Nanobody mutations against the chromophore lyase CpcS/CpeS

The target was the cyanobacterial chromophore lyase CpcS/CpeS. Its site consisted mostly of beta strands, with hydrophobic side chains among charged ones, together with some loops.

Target sequence: MSDTPAFPPEEIGAFLRFCAGEWMSLRSEFALGEAEAAGHEAGEGDEWHSSERGELVVTFLEPAAGHGPGGLRVGPRNSPQRELHFSSDGRFSSGAAGTPAEATLLEGEWELWPDGSLELRLQQEGREVRERIWFTKPNLRLRSTVERQGDGSPERASFSSEIRRVSRPAAGS

Starting nanobody: QLQLVESGGGLVQAGGSMRLSCAASRNIVFFYMGWHRQAPGKQRELVAKISNKSTDYADSVKGRFTISRDNTKNTVYLQMNSLKVEDTAVYYCAAQDFLGDGSYWGQGTQVTVSS

Modelled complex:
Amino acid sequence: MSDTPAFPPEEIGAFLRFCAGEWMSLRSEFALGEAEAAGHEAGEGDEWHSSERGELVVTFLEPAAGHGPGGLRVGPRNSPQRELHFSSDGRFSSGAAGTPAEATLLEGEWELWPDGSLELRLQQEGREVRERIWFTKPNLRLRSTVERQGDGSPERASFSSEIRRVSRPAAGS
Amino acid sequence: QLQLVESGGGLVQAGGSMRLSCAASRNIVFFYMGWHRQAPGKQRELVAKISNKSTDYADSVKGRFTISRDNTKNTVYLQMNSLKVEDTAVYYCAAQDFLGDGSYWGQGTQVTVSS
Repeated sequence: MSDTPAFPPEEIGAFLRFCAGEWMSLRSEFALGEAEAAGHEAGEGDEWHSSERGELVVTFLEPAAGHGPGGLRVGPRNSPQRELHFSSDGRFSSGAAGTPAEATLLEGEWELWPDGSLELRLQQEGREVRERIWFTKPNLRLRSTVERQGDGSPERASFSSEIRRVSRPAAGS
Repeated sequence: QLQLVESGGGLVQAGGSMRLSCAASRNIVFFYMGWHRQAPGKQRELVAKISNKSTDYADSVKGRFTISRDNTKNTVYLQMNSLKVEDTAVYYCAAQDFLGDGSYWGQGTQVTVSS
């Protein structure tokens, strides 16, 4: 059997392992609705999106005692990292890196869909964010995020296209 | 993109109080919010952080500073009491996406504590 992990990943643990890497990310954000009313200049030509380039470092975290899906440490290079910890029961938590798990800052739900996409859902104060993550190729990851306000209407969306760095240029390291 | 604007800094005598505010350009419910500070010649350090469920403070400010948030106003506050000269720094508001998408920083506001 090959030493290459199966693709596409078909279970949550394999999916999380596939997320690990250094990613060159392009993220576009879109204001959808009431954000235009809150601070916009009336009329046409209003900016409805923005785009940012960046790097995202993702590290797979082994599950405690070798059981369960594991987790991810995520963040821009040289910035504070966050840790996501996944449970087999479809829940995940997010907290600062190095923080004990019981000090989890926010909890949500995950679902790995038959189309190979991972969905993360967070709800707080009547608001919801959903993010979908999927790979079109082993080194190309896409993410879409929709944030909804209390009446369920979309307020903001983002889309990220991420390419895994497979060889790092020598930068004197 | 999330923009953060601090206000409320200035000059205060030791033992005094000051309240900083951080206005966010949109809803902050899904952000981990915090205050950092950087004194001249020092590295930026965490002062206080707040989620929807908990707060945490650097040991040097515990009992003197209180972080709070008002999600209906998209605003985070830092109440600073019993100020000391060593609290002199530029204070930065910070936000971090719970899903790991990035970190956002304000421009900073100067706090100067005179003896």

All structures and binding outcomes here were computed, and none was checked by experiment. Numbering ran sequentially along each chain, without an antibody scheme. Each round mutated the best design so far, which was replaced only when a variant ranked higher.

Round 1 changed F to Y at position 30 and K to L at 49, and the variant was predicted to bind worse. In CDR1, F30 had lain against target L122, V129, E147 and nearby residues. Tyrosine hydrogen bonded to the target backbone at R127 and E128 but lost E147, perhaps because its hydroxyl displaced the ring. Position 49 in CDR2 remained peripheral.

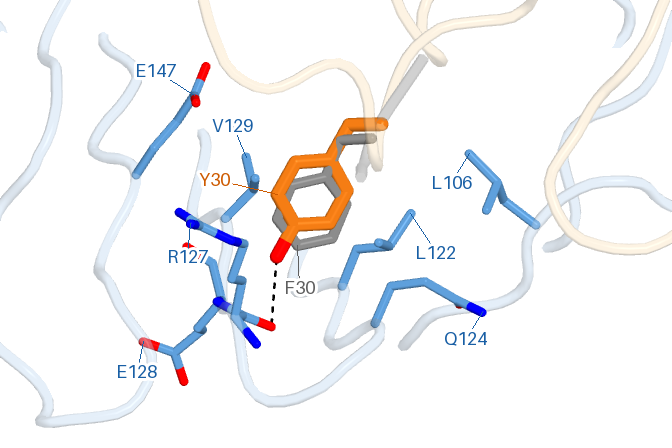
F to Y at position 30, old side chain gray and new orange, with target residues including L122, R127 and E128 in blue. Only one of the repeated predictions is pictured each time, with dashes for its possible hydrogen bonds; the discussion ignores those that don't recur across predictions.

Round 2, Q to E at position 96 and F to W at 98, was a predicted upgrade to binding. In CDR3, E96 traded a hydrogen bond to target P80 for a salt bridge with target R82. F98 had rested on target L122, whereas the larger indole also reached F92, L120, V129 and E131. Charge pairing and fuller hydrophobic burial could both have helped, and both mutations were kept.

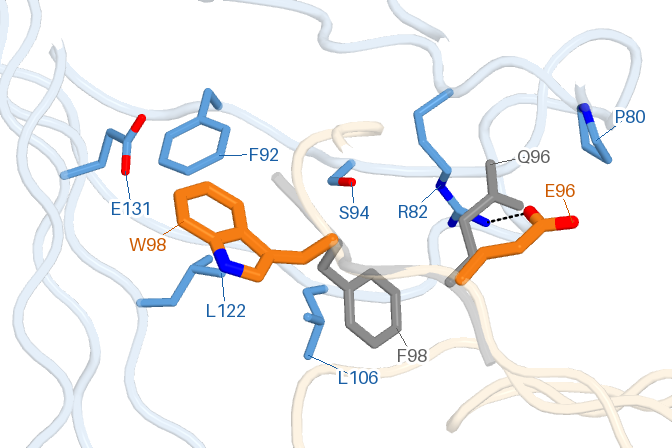
Q to E at position 96 and F to W at 98, with target R82, F92 and L122.

Round 3 changed W to D at position 98 and D to Q at 101. Severe impairment of predicted binding followed, and the complex could not be modelled reliably. Aspartate put a charge where the indole had met hydrophobic residues, and glutamine removed the charge that had paired with target R27 and R143. Either could have been costly.

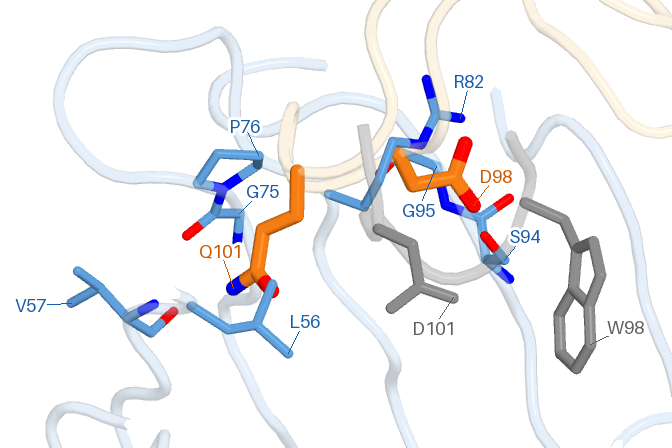
W to D at position 98 and D to Q at 101, overlaid on the earlier pose near target L56, P76 and R82.

In round 4, Y to F at position 32, K to G at 53 and S to G at 54 improved predicted binding and were carried forward. F32 stayed against target R82 and added S94, T104 and L106. CDR2 gave up the salt bridge from K53 to target E107, but binder G54 and S51 hydrogen bonded to the target backbone at A103 and T104, respectively. The glycines may have let the loops lie closer. Framework R69 also paired with target E125.

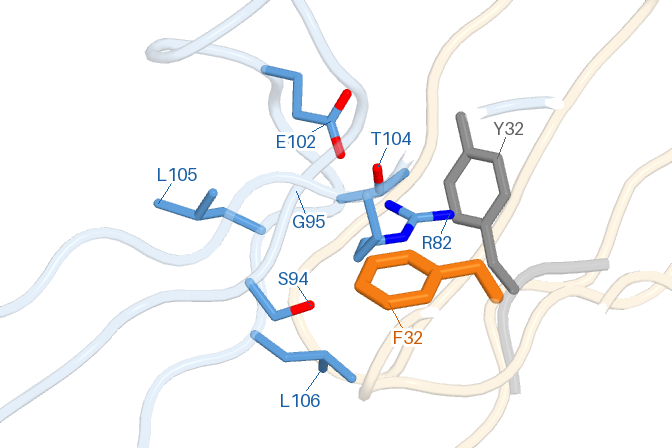
Y to F at position 32, with target R82, S94, T104 and L106.

Round 5 compared F to Y at position 32 and E to R at 96 with the best design so far; the computed outcome was strongly negative. No dependable pose emerged. Arginine replaced the acidic partner of target R82 with a like charge, suggesting repulsion, though the restored hydroxyl at 32 may also have mattered.

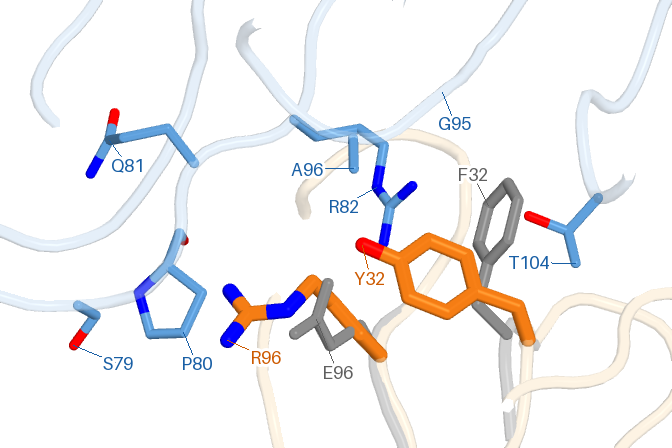
F to Y at position 32 and E to R at 96, overlaid on the earlier pose near target P80, R82 and T104.

The round 6 variant, F to S at position 30 and G to W at 100, looked like a far worse binder in the prediction. Its placement was uncertain. Serine removed the ring lying on target L122 and V129, and tryptophan may have lacked room where glycine had skimmed target V74 and G75.

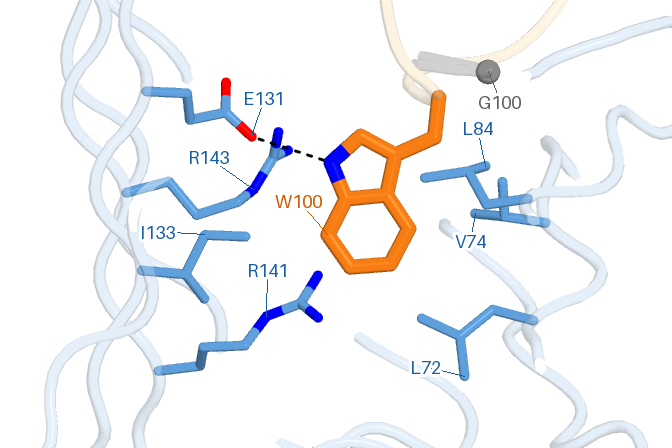
G to W at position 100, with target V74, L84, E131 and R143.

Round 7, F to N at position 30, E to L at 96 and L to I at 99, was a predicted downgrade. The binder shifted. N30 exchanged broad packing for hydrogen bonds to target R127 and E147, and L96 touched target R82 without a salt bridge. I99 reached target F92, L120, L122 and V129, which apparently did not repay the losses.

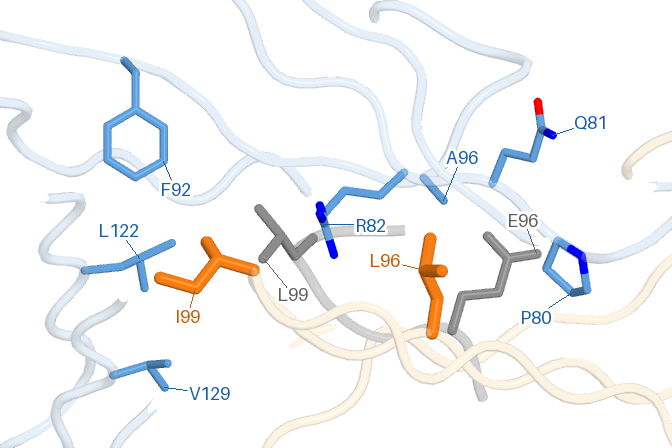
E to L at position 96 and L to I at 99, with target R82, F92 and L122.

Round 8 changed K to S at position 49, E to Y at 96 and G to L at 100, and modelled binding fell sharply. The salt bridges from K49 to target E102 and from E96 to target R82 disappeared. Y96 and L100 both leaned on that arginine, while CDR2 lost its hydrogen bonds to target A103 and T104. Added bulk seemed a poor substitute for those polar contacts.

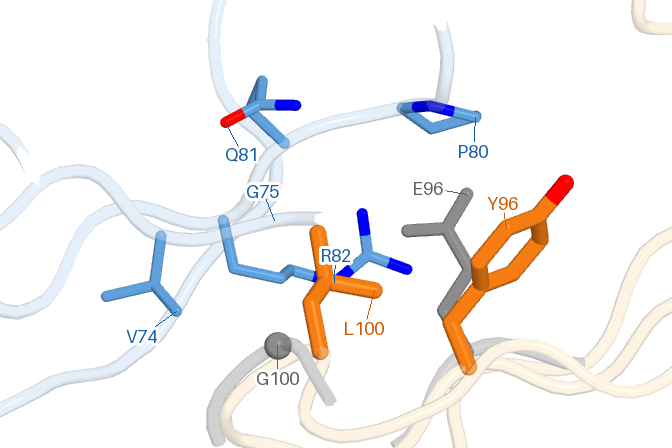
E to Y at position 96 and G to L at 100, with target V74, P80 and R82.

In round 9, F to L at position 30 and F to Y at 32 were predicted to impair binding greatly. Leucine no longer reached target L122, R127 or E128. Y32 kept its packing and added hydrogen bonds to target S94 and L106. The smaller side chain at 30, or the cost of burying a hydroxyl at 32, may have outweighed them.

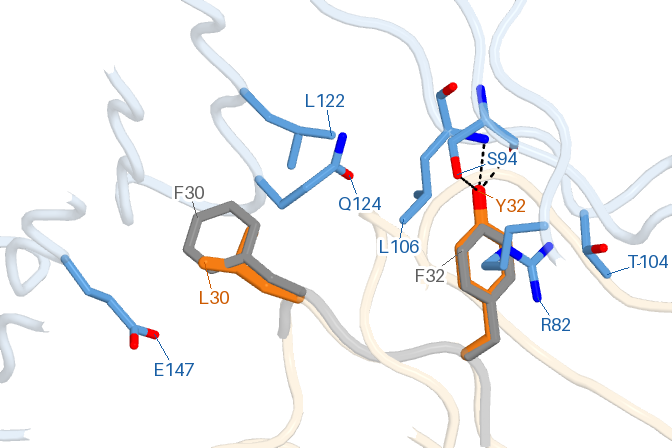
F to L at position 30 and F to Y at 32, with target S94, L106, L122 and Q124.

Round 10 tested R to W at position 26 and F to H at 30; the computed outcome was strongly negative. The binder moved, with W26 settling on target S79 and P80 and H30 only grazing another part of the site. Losing the salt bridge from R26 to target E147 along with the phenyl packing probably unseated CDR1.

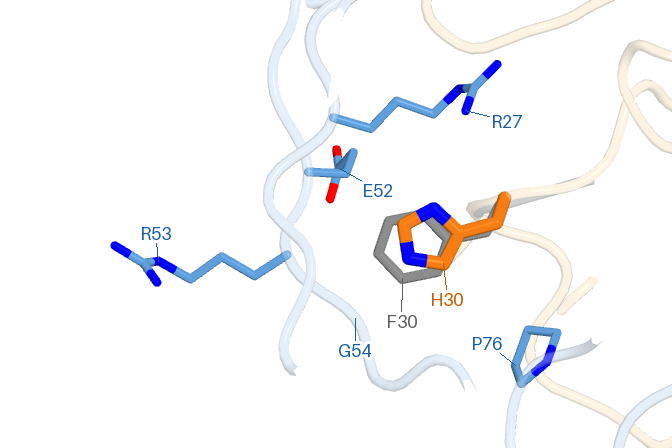
F to H at position 30, with the old binder overlaid on the new pose near target R27, G54 and P76.

The round 11 variant, N to S at position 52 and D to S at 97, looked like a better binder in the prediction and became the best design so far. S52 still touched target Q124 but hydrogen bonded to E125 instead, a suitable acceptor for a hydroxyl. Position 97 only brushed target R82 before and after, so its contacts explained little. Binder E96 gained packing against R82, while G54 lost its bond to target A103.

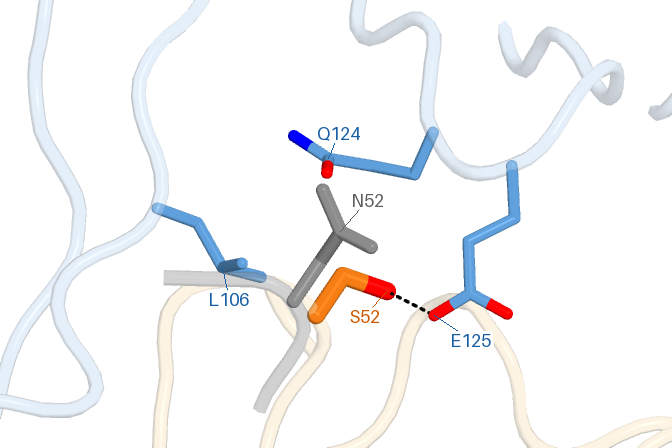
N to S at position 52, with target L106, Q124 and E125.

Round 12, N to W at position 27, F to H at 30 and S to M at 52, was a large predicted downgrade. W27 spread over target R127 to V129, but the more polar ring of H30 retained only target V129 and E147. M52 gained hydrophobic contacts but lost the hydrogen bond to target E125, which also parted from binder R69.

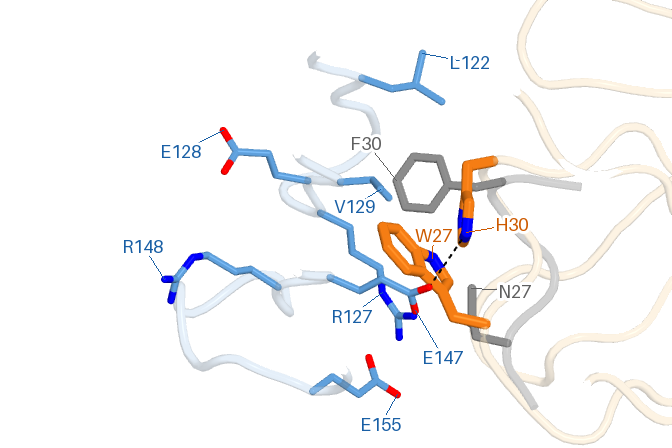
N to W at position 27 and F to H at 30, with target R127, V129 and E147.

Round 13 changed F to V at position 32 and G to Y at 54, and weaker predicted binding followed. Valine kept only target T104, seemingly too short to reach R82, S94 and L106. Y54 lay against target A103 and T104, but binder K49 lost its salt bridge and S51 its hydrogen bond to that loop.

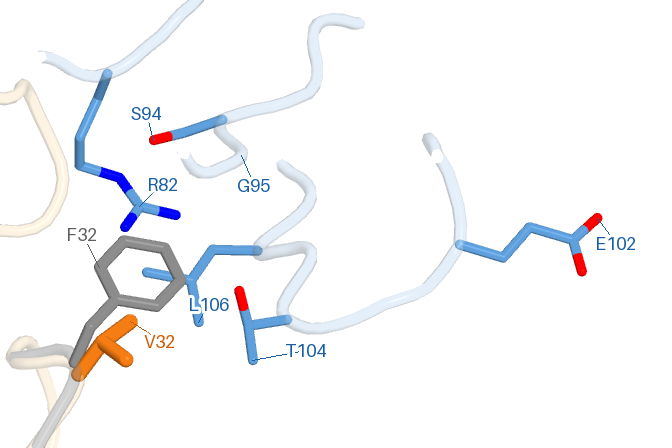
F to V at position 32, with target R82, S94, T104 and L106.

In round 14, N to R at position 27, S to D at 52 and G to D at 54 greatly impaired modelled binding. Binder R27 paired with target E155 but sat beside target R127, and D52 faced target E125. Hydrogen bonds had thus given way to probable repulsion. D54 made little contact.

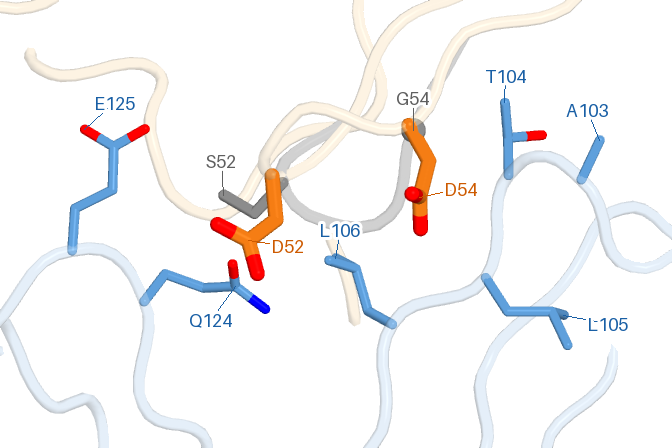
S to D at position 52 and G to D at 54, with target A103, T104 and E125.

Round 15 compared F to L at position 30 and D to I at 101 with the best design so far; the computed outcome was strongly negative. L30 held only target Q124 and V129. I101 touched target R27 and R143 but could not balance their charge as aspartate had.

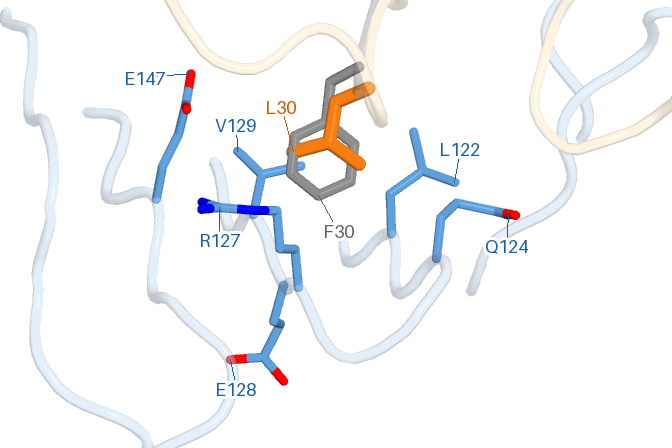
F to L at position 30, with target L122, Q124 and V129.

The round 16 variant, S to W at position 52 and G to M at 53, was predicted to bind far worse. W52 left target E125 and reached L106 and L122, while M53 covered target T104 to L106. Binder K49 lost target E102 and T104, suggesting that the bulk disturbed the seating of CDR2.

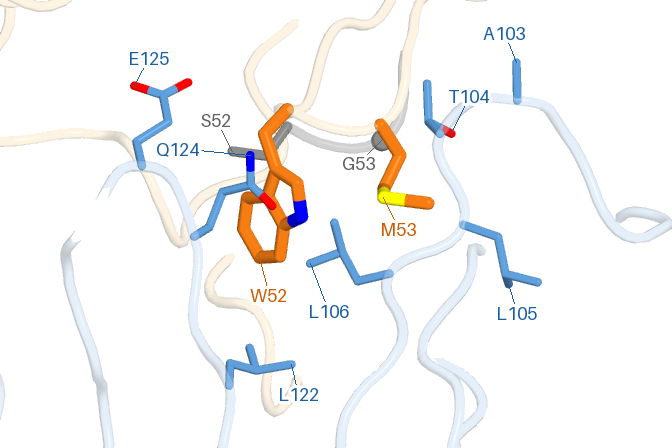
S to W at position 52 and G to M at 53, with target T104, L106, L122 and Q124.

Round 17, F to T at position 30, G to S at 54 and L to N at 99, amounted to a downgrade in modelled binding. T30 kept target L122, Q124 and V129 but lost R127, E128 and E147. S54 and N99 hydrogen bonded to target A103 and E131, respectively, apparently without making up for the lost packing.

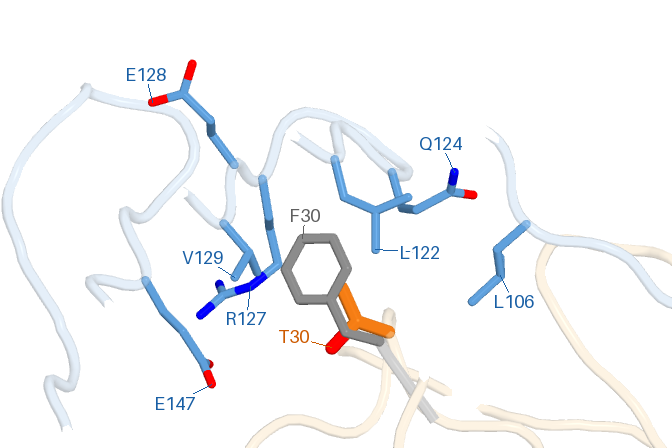
F to T at position 30, with target L122, Q124 and V129.

In round 18, F to Y at position 30 and W to Q at 98 were predicted to impair binding. Y30 bonded to the backbone of target E128 but lost L122 and E147. Q98 kept the backbone hydrogen bond to target S94 while giving up F92, L120, V129 and E131. Binder L99 took up some of those contacts, which may have softened the loss.

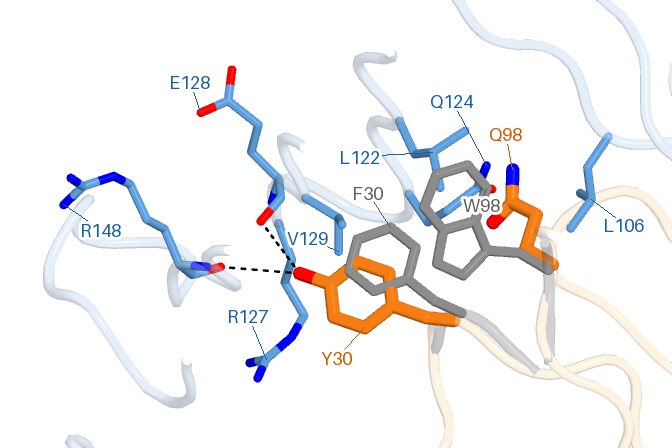
F to Y at position 30 and W to Q at 98, with target L106, L122, E128 and V129.

The best design overall came from round 11 and included the mutations of rounds 2 and 4. It was predicted to bind far better than the start, with a confidently modelled interface.

Final nanobody: QLQLVESGGGLVQAGGSMRLSCAASRNIVFFFMGWHRQAPGKQRELVAKISSGGTDYADSVKGRFTISRDNTKNTVYLQMNSLKVEDTAVYYCAAESWLGDGSYWGQGTQVTVSS

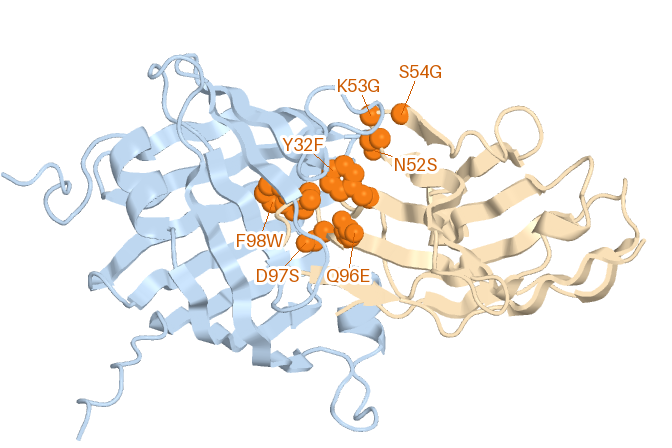
The final complex, with the target pale blue, the binder pale orange and side chains that differ from the start as orange spheres.

Mutations always came in groups, so preferences at single positions remained inferences. The predictions favored an aromatic core on the binder: F30 against target L122, Q124 and V129, W98 against target F92, L120 and L122, and F32 between target R82 and L106. Around it they favored complementary charges, with E96 meeting target R82, D101 meeting target R27 and R143, K49 meeting target E102 and R69 meeting target E125. In CDR2 they favored small residues, namely S52 beside target E125 and glycines at 53 and 54 along the target loop around T104.

The predictions disfavored every variant that replaced F30, even with tyrosine, as well as those that gave up F32, W98 or the acids at 96 and 101. They also went against bulk at binder positions 52 to 54 or 100, and against new like charges beside target R82, E125 or R127. Extra hydrogen bonds did not rescue predicted binding when aromatic packing was lost.